Engineer: This site on a COMM domain-containing protein mixes aromatic and aliphatic side chains with glutamates and arginines, so a binder has to cover greasy surface while accommodating both kinds of charge.

The target sequence is: MAAAVVPETDSIRRAVLLLNAVDPGRFPRLLSRLLQRLHLKAETSFSEEEEEKLQIAFSLEKQDLHLVLEAISFILEQAVYHNLKPASLQQQLQSIHLDQDKAEAFASAWAAAGQETIEKFRQRVLTPQKVIFMF

The starting minibinder is: SNLSPAELEEALFQIHKLYRLREAGAYRNTRIAALAQGNDELSEAQREELARAIRAIRAQFIRDLRALQ

The two are predicted to dock like this:
Amino acid sequence: MAAAVVPETDSIRRAVLLLNAVDPGRFPRLLSRLLQRLHLKAETSFSEEEEEKLQIAFSLEKQDLHLVLEAISFILEQAVYHNLKPASLQQQLQSIHLDQDKAEAFASAWAAAGQETIEKFRQRVLTPQKVIFMF
Amino acid sequence: SNLSPAELEEALFQIHKLYRLREAGAYRNTRIAALAQGNDELSEAQREELARAIRAIRAQFIRDLRALQ
């Protein structure tokens, strides 16, 4: 059994409750979009306008949306850091009481784009000077 | 005991990846804790704790780079 990479803190438990309530029909697209942007270092992945659209789409208040986005990003970063297999990611998430449909969506998104995401992190590590000049 | 150029490149990548993700994890955990308390911004105490964590992570990163080279 792999060591736990997502600790079950009180804050994570609250995030999991919110994640379980998110519309399962739109959740996979959110995951894919966050994976595409994961290697970027911006404090927020979405503009204020984009966040308003997400609030409406998922029926979330602003703070709950931010908690959901931060929790998803944290989970996906742990998958990158630990080079998790999709099945291991699913098992880890179900062990912290994420519902099966959400855990499967994470595993599917990771299976589809995980290696590409790891490669984006490798490229950013090897060429950090470009980021400096873009500011 | 000696690393080939390819092995050295991989070791450098793994060290950079480890410390980038440790920094990201420190930021994420601090943000998640603040958001779970209903706060959209970090308090001064949370910012100071995060800064200390980042400094410690970066110090270990430099040590690991020196040990490899």

How do they meet?

Analyst: Every structure and outcome here is a computed prediction, and no binding has been measured. The binder's first helix supplies most of the interface. Its Phe13 rests on target Arg122 and Val125, its Leu21 on target Glu77, Val80, Tyr81 and Phe121, and its Ile32 and Leu35 around target Leu67. Binder Arg28 and Arg31 pair with target glutamates.

Engineer: What does p.Phe13Glu/p.Leu21Phe do to the binder?

Analyst: Predicted affinity is far lower than for the start, and no reliable binding mode emerges. Glutamate puts a charge where a ring covered target Val125, while phenylalanine may crowd the space that leucine filled. Either could be responsible.

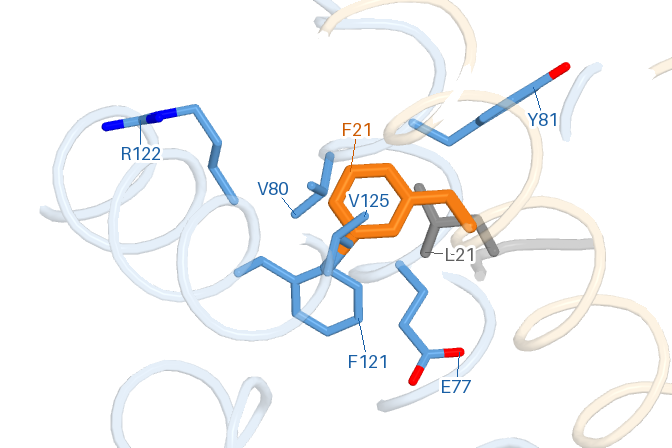
Binder p.Leu21Phe near target Val80, Tyr81 and Phe121, with the old side chain gray, the new one orange and target residues blue. The close-ups each come from a single predicted structure, whose polar contacts are dashed; the description keeps to bonds found in a majority of the models.

Engineer: And p.Phe13Met/p.Gly25Asp?

Analyst: It ranks far worse, with its placement uncertain. Methionine lacks the flat face of binder Phe13, and aspartate adds bulk and charge where glycine just grazed target Phe74.

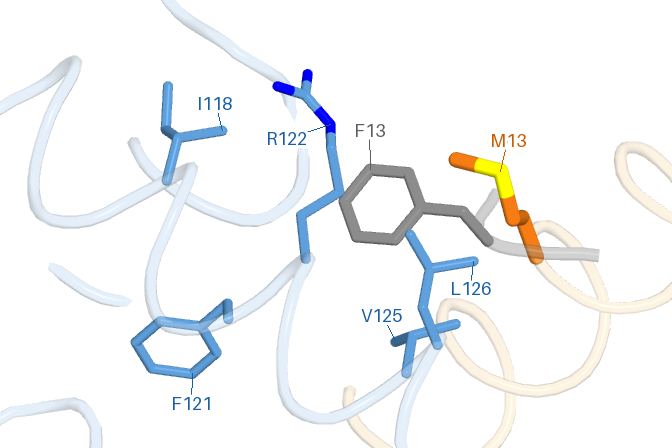
Binder p.Phe13Met with target Phe121, Arg122 and Val125.

Engineer: How about p.Leu21Asn/p.Ala24Thr/p.Asn29Val/p.Asp40Leu?

Analyst: This set is predicted to be strongly deleterious and gives no dependable interface. Polar asparagine plausibly suits target Val80 and Phe121 less than leucine does, but the other mutations may contribute.

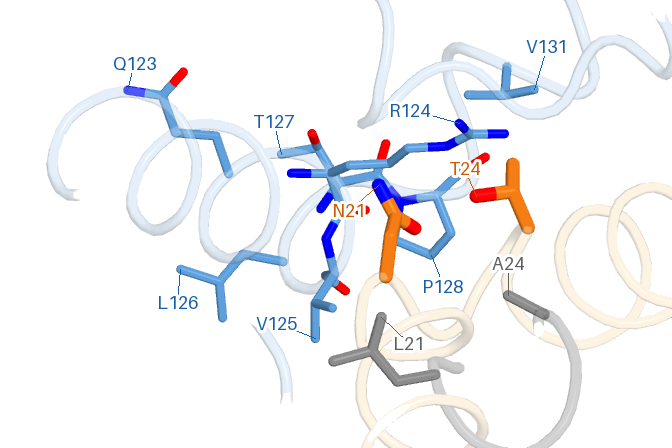
Binder p.Leu21Asn/p.Ala24Thr laid onto the earlier pose, with target Arg124, Val125 and Leu126.

Engineer: What happens with p.Leu35Val/p.Asp40Ala?

Analyst: The pair is predicted to destabilize the complex greatly, leaving its geometry unresolved. Binder Leu35 lies against target His66, Leu67 and Glu70, whereas Asp40 hardly reaches the target, so valine's shorter reach is my suspect.

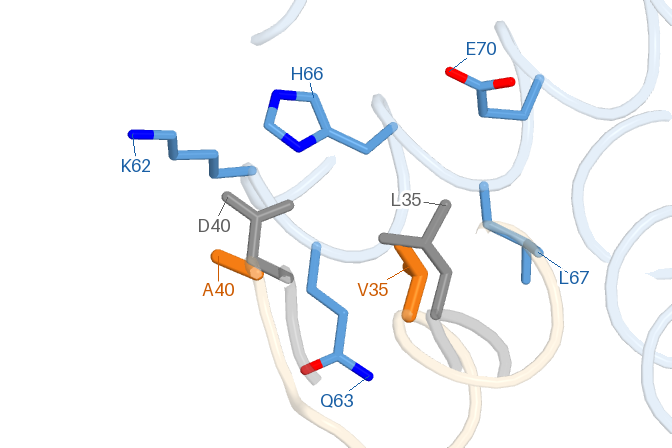
Binder p.Leu35Val/p.Asp40Ala with target Gln63, His66 and Leu67.

Engineer: And p.Asn29Trp/p.Leu35Gln?

Analyst: It underperforms badly in silico and cannot be placed with confidence. Tryptophan may be too large where asparagine met target Phe74, and glutamine brings an amide to the contact with target Leu67.

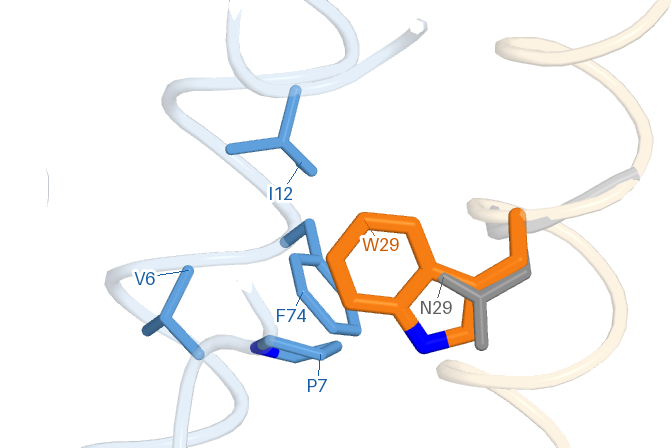
Binder p.Asn29Trp overlaid on the earlier pose, with target Pro7, Ile12 and Phe74.

Engineer: What of p.Leu18Tyr/p.Leu21His/p.Leu35Asp/p.Ala36Thr?

Analyst: Predicted affinity is much lower, with no trustworthy arrangement. The leucines facing target Tyr81 and Leu67 all become more polar, and binder Asp35 could repel target Glu70.

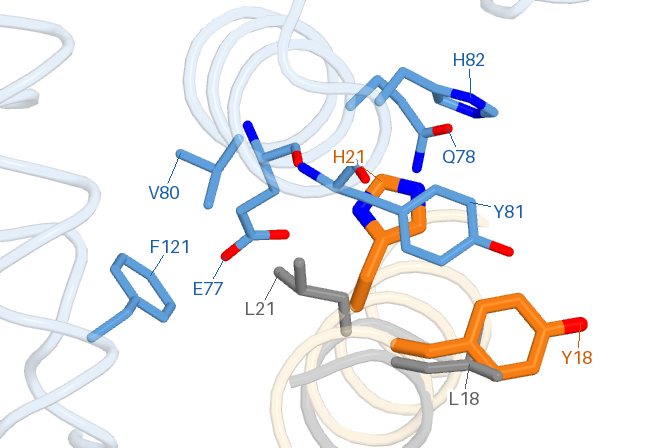
Binder p.Leu18Tyr/p.Leu21His on the earlier pose, with target Val80, Tyr81 and Phe121.

Engineer: How does p.Leu21Trp/p.Ala24Asn/p.Leu35Ile/p.Gly38Thr fare?

Analyst: It ranks far worse, and its contacts are unreadable. Binder positions 21 and 35 stay hydrophobic but change shape. Threonine might also distort the loop where binder Gly38 makes a backbone hydrogen bond to target Gln63.

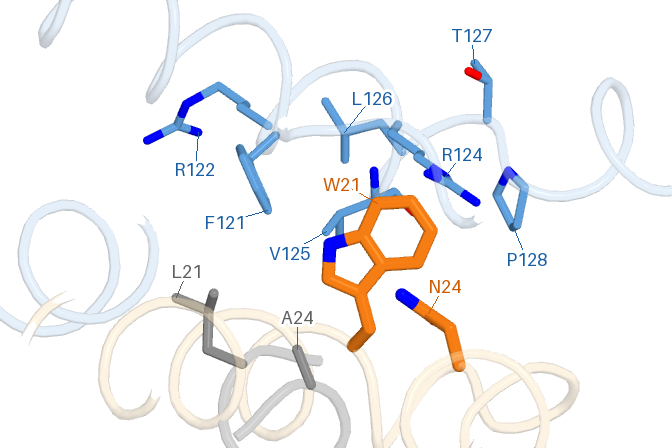
Binder p.Leu21Trp/p.Ala24Asn superimposed on the earlier pose, with target Phe121, Arg124 and Val125.

Engineer: And p.Arg28Asn/p.Ala33Gln?

Analyst: This is predicted to be highly deleterious, with no settled orientation. Asparagine cannot replace arginine's salt bridges to target Glu70 and Glu77. That seems the likelier cause, since binder Ala33 only brushes target Ser11.

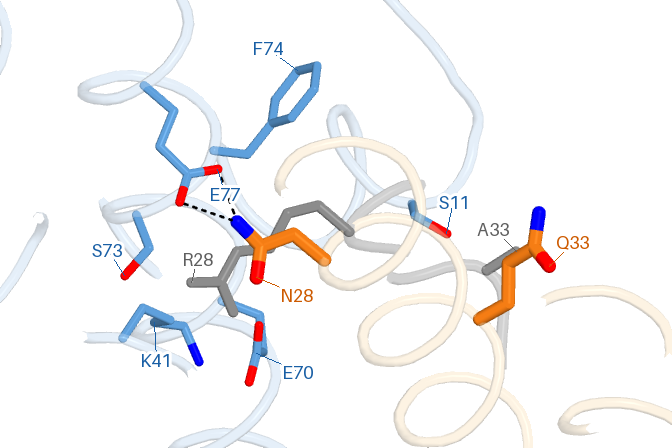
Binder p.Arg28Asn/p.Ala33Gln with target Ser11, Glu70 and Glu77.

Engineer: What about p.Arg20Trp/p.Arg31His?

Analyst: It is predicted to be about neutral, so the start remains the running best. Tryptophan removes a positive charge beside target Arg124, adds packing on target Lys41, Phe121 and Val125, and makes a backbone hydrogen bond to that lysine. Histidine trades a salt bridge with target Glu70 for a hydrogen bond. A gain and a loss may cancel.

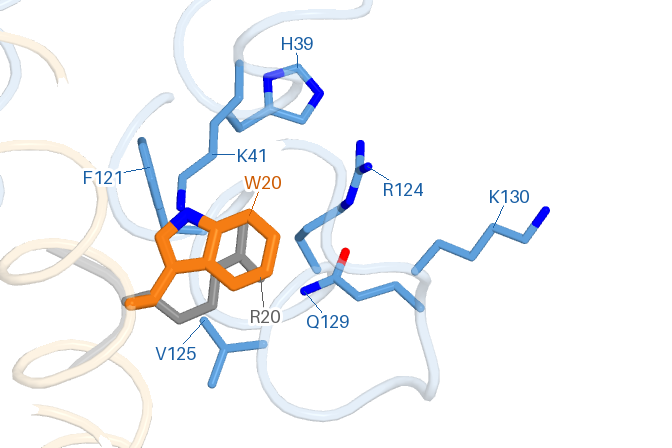
Binder p.Arg20Trp with target Lys41, Phe121 and Arg124.

Engineer: And p.Ala33Glu/p.Asp40Met?

Analyst: Predicted affinity is far higher, and this becomes the running best. Where aspartate made scant contact, binder Met40 lies along target Lys62, Gln63 and His66. A flexible nonpolar chain can cover the carbon-rich parts of such polar residues. Binder Glu33, like alanine, only skims target Ser11, which points toward methionine without isolating it. Elsewhere, binder Phe13 gains target Phe121, and binder Tyr27 reaches target Ala42 and Glu43.

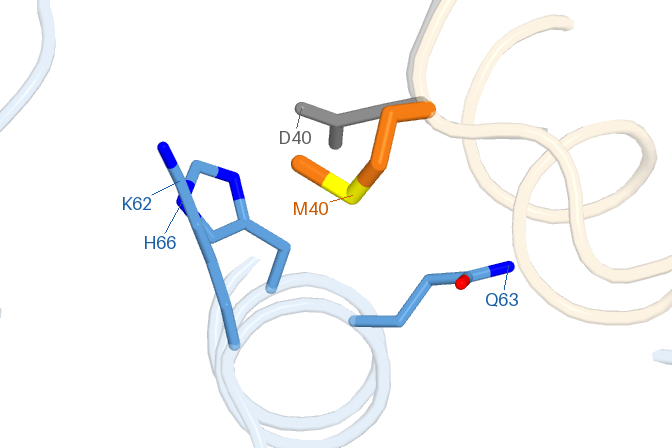
Binder p.Asp40Met with target Lys62, Gln63 and His66.

Engineer: On that background, what does p.Lys17Tyr/p.Arg22Ile do?

Analyst: It underperforms in silico. Tyrosine gains packing on target Phe121 and Val125, but isoleucine loses arginine's hydrogen bond to target Tyr81. Binder Phe13, Arg20 and Leu21 also lose contacts, so the new ring may be displacing its neighbours.

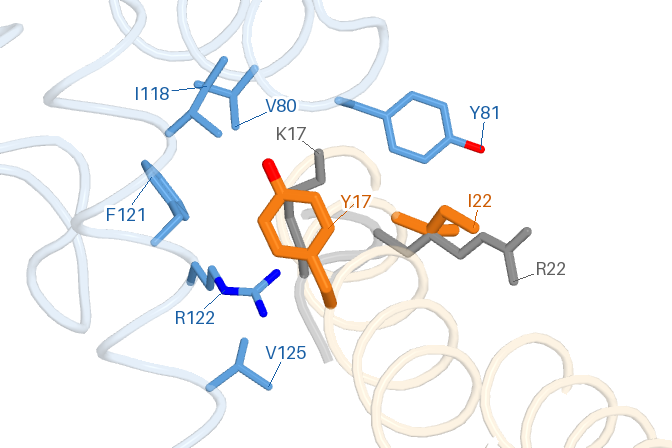
Binder p.Lys17Tyr/p.Arg22Ile with target Tyr81, Phe121 and Val125.

Engineer: How about p.Leu18Asn/p.Ile32Met?

Analyst: The pair is predicted to stabilize the complex, and both mutations carry forward. Methionine keeps isoleucine's contacts with target Ile12, Leu67, Glu70 and Phe74 and exchanges target Ser11 for Ala71, perhaps because an unbranched chain fits deeper. Binder Asn18 still touches target Tyr81, whose backbone gains a hydrogen bond from binder Lys17. Contacts with target Ala42 and Glu43 are lost, however.

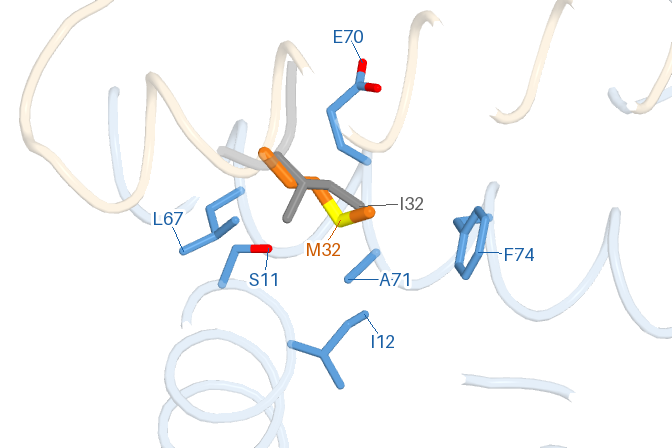
Binder p.Ile32Met with target Ile12, Leu67, Ala71 and Phe74.

Engineer: And p.Arg20Phe/p.Arg28Val/p.Arg31His/p.Asn39Thr?

Analyst: It ranks far worse than the running best, with no credible docking. Both arginines that pair with target Glu70 disappear, which could mask whatever phenylalanine contributes.

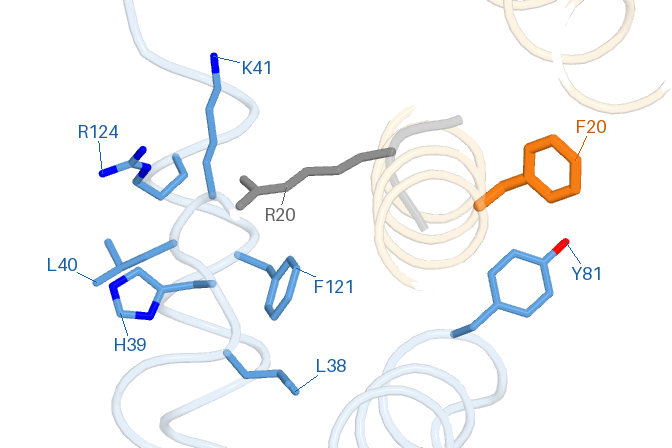
Binder p.Arg20Phe laid onto the earlier pose, with target His39, Phe121 and Arg124.

Engineer: What comes of p.Arg20Lys/p.Arg22Gln?

Analyst: Predicted affinity is lower. Binder Arg20 hydrogen-bonds to the backbone of target His39, whereas lysine finds no lasting partner despite the same charge. Glutamine still touches target Tyr81 but loses the hydrogen bond, and binder Ala36 loses its backbone bond to target Arg14.

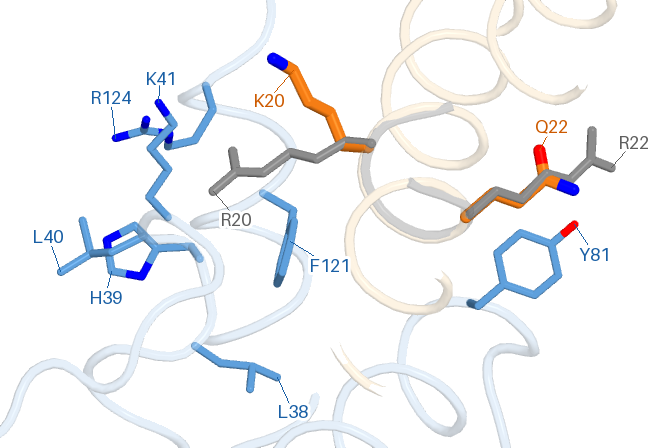
Binder p.Arg20Lys/p.Arg22Gln with target His39, Tyr81 and Arg124.

Engineer: And p.Asn18Asp/p.Arg28Lys/p.Met32His/p.Leu65Phe?

Analyst: These are predicted to destabilize the complex severely, and the binding mode is indeterminate. Histidine may fit poorly in methionine's largely nonpolar niche, and lysine may not span target Glu70 and Glu77 as arginine's broad guanidinium does. Binder Leu65 has no persistent target contact to lose.

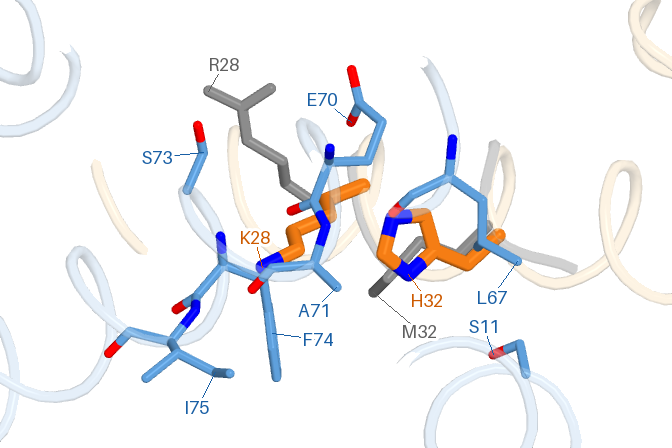
Binder p.Arg28Lys/p.Met32His on the earlier pose, with target Leu67, Glu70 and Phe74.

Engineer: What about p.Lys17Leu/p.Arg22Asp?

Analyst: It ranks about the same and is not kept. Leucine exchanges a hydrogen bond to the backbone of target Tyr81 for packing on target Val80 and Phe121. Aspartate preserves arginine's hydrogen bond to that tyrosine, suggesting that bonding matters more than charge at binder position 22.

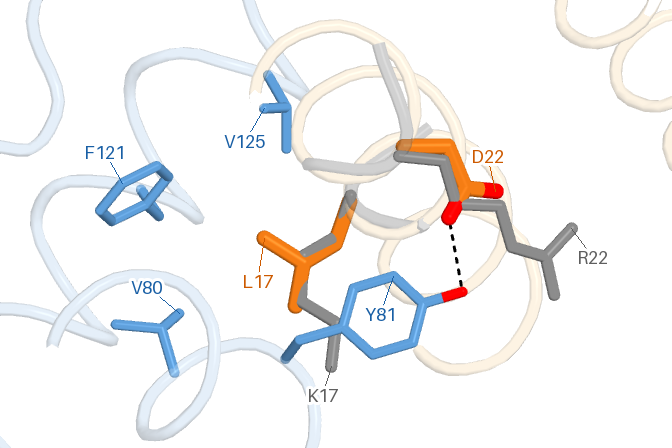
Binder p.Lys17Leu/p.Arg22Asp with target Val80, Tyr81 and Phe121.

Engineer: How does p.Asn18Asp/p.Leu21Pro fare?

Analyst: It is predicted to be strongly deleterious, and the binder shifts. Proline touches target Tyr81 and His82, giving up leucine's hold on target Glu77, Val80 and Phe121. Binder positions 17, 18 and 22 lose contacts with target Tyr81. Lacking a backbone amide hydrogen, proline probably disturbs the helix too.

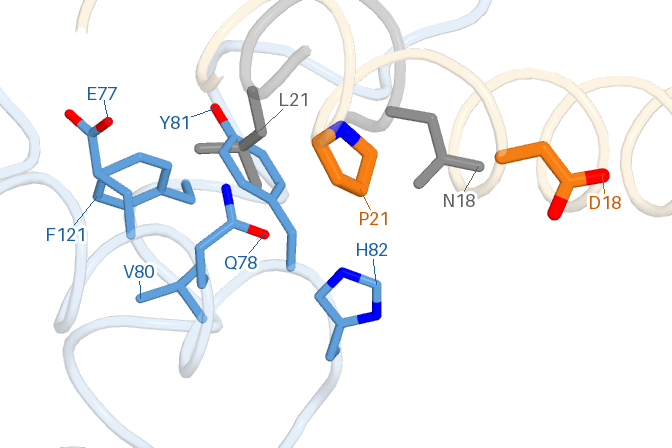
Binder p.Asn18Asp/p.Leu21Pro with target Val80, Tyr81 and His82.

Engineer: And p.Arg20Phe/p.Asn29Met/p.Ala36Arg/p.Ile54Arg?

Analyst: This variant outperforms the running best in silico and replaces it. Phenylalanine gives up the hydrogen bond to target His39, but removes a likely charge repulsion and nestles among target His39, Leu40, Lys41, Phe121 and Arg124. Binder Met29 adds target Thr9 to its contact with target Phe74, and binder Arg36 lies against target Asp10 and Ser11. From the second helix, binder Arg54 forms a new salt bridge with target Glu43. The credit cannot be divided, though the earlier Phe20 variant probably suffers from its accompanying mutations.

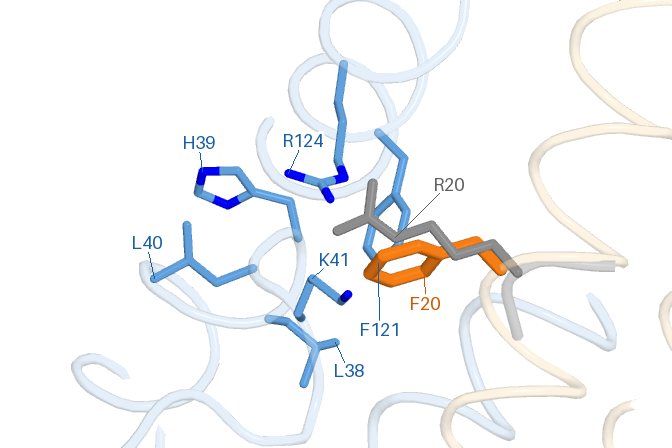
Binder p.Arg20Phe with target His39, Leu40, Lys41, Phe121 and Arg124.

Engineer: What does p.Leu12Gln/p.His16Trp do?

Analyst: Predicted affinity is essentially unchanged, so the running best stands. Tryptophan extends histidine's contact with target Val125 to target Phe121 and Arg124, but binder Phe20 loses that arginine, so the rings may compete. Glutamine gives up only a marginal contact.

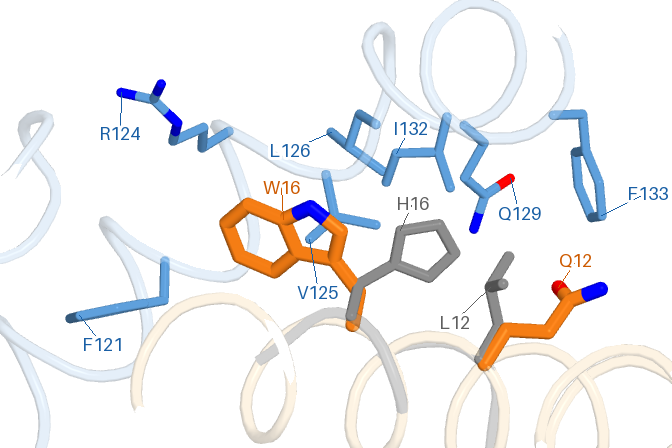
Binder p.Leu12Gln/p.His16Trp with target Phe121, Arg124 and Val125.

Engineer: Which design ranks best overall?

Analyst: The one combining p.Ala33Glu/p.Asp40Met, p.Leu18Asn/p.Ile32Met and p.Arg20Phe/p.Asn29Met/p.Ala36Arg/p.Ile54Arg. It ranks far better than the start, and its interface is predicted with confidence.

Its sequence is: SNLSPAELEEALFQIHKNYFLREAGAYRMTRMEALRQGNMELSEAQREELARARRAIRAQFIRDLRALQ

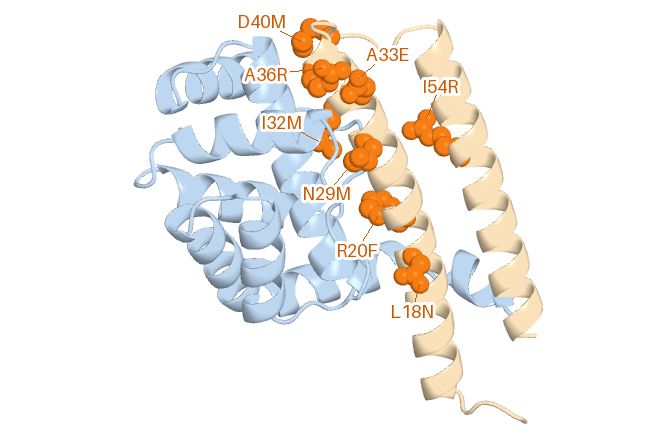
The whole final complex, with the target pale blue, the binder pale orange and side chains that differ from the start as orange spheres.

Engineer: So what does this target want from a binder?

Analyst: The predictions favor a long helix with well-fitted hydrophobic side chains: Phe13 against target Phe121 and Val125, Leu21 against target Val80 and Tyr81, and Leu35 against target His66 and Leu67. They also favor binder Arg28 bridging target Glu70 and Glu77. Every variant altering one of these positions ranks far worse, though always alongside other mutations.

Around that core, the better-ranked combinations place flexible methionines at binder positions 29, 32 and 40, an uncharged aromatic at 20 beside target Arg124, and arginines at 36 and 54 near target Asp10 and Glu43. A hydrogen-bonding group at binder position 22 may help, although the final model shows it only packing against target Tyr81.

The predictions disfavor combinations that make the core leucines polar or reshape them, put proline in the helix, or remove the bridging arginine. Extra packing does not by itself raise predicted affinity, particularly when it costs existing contacts.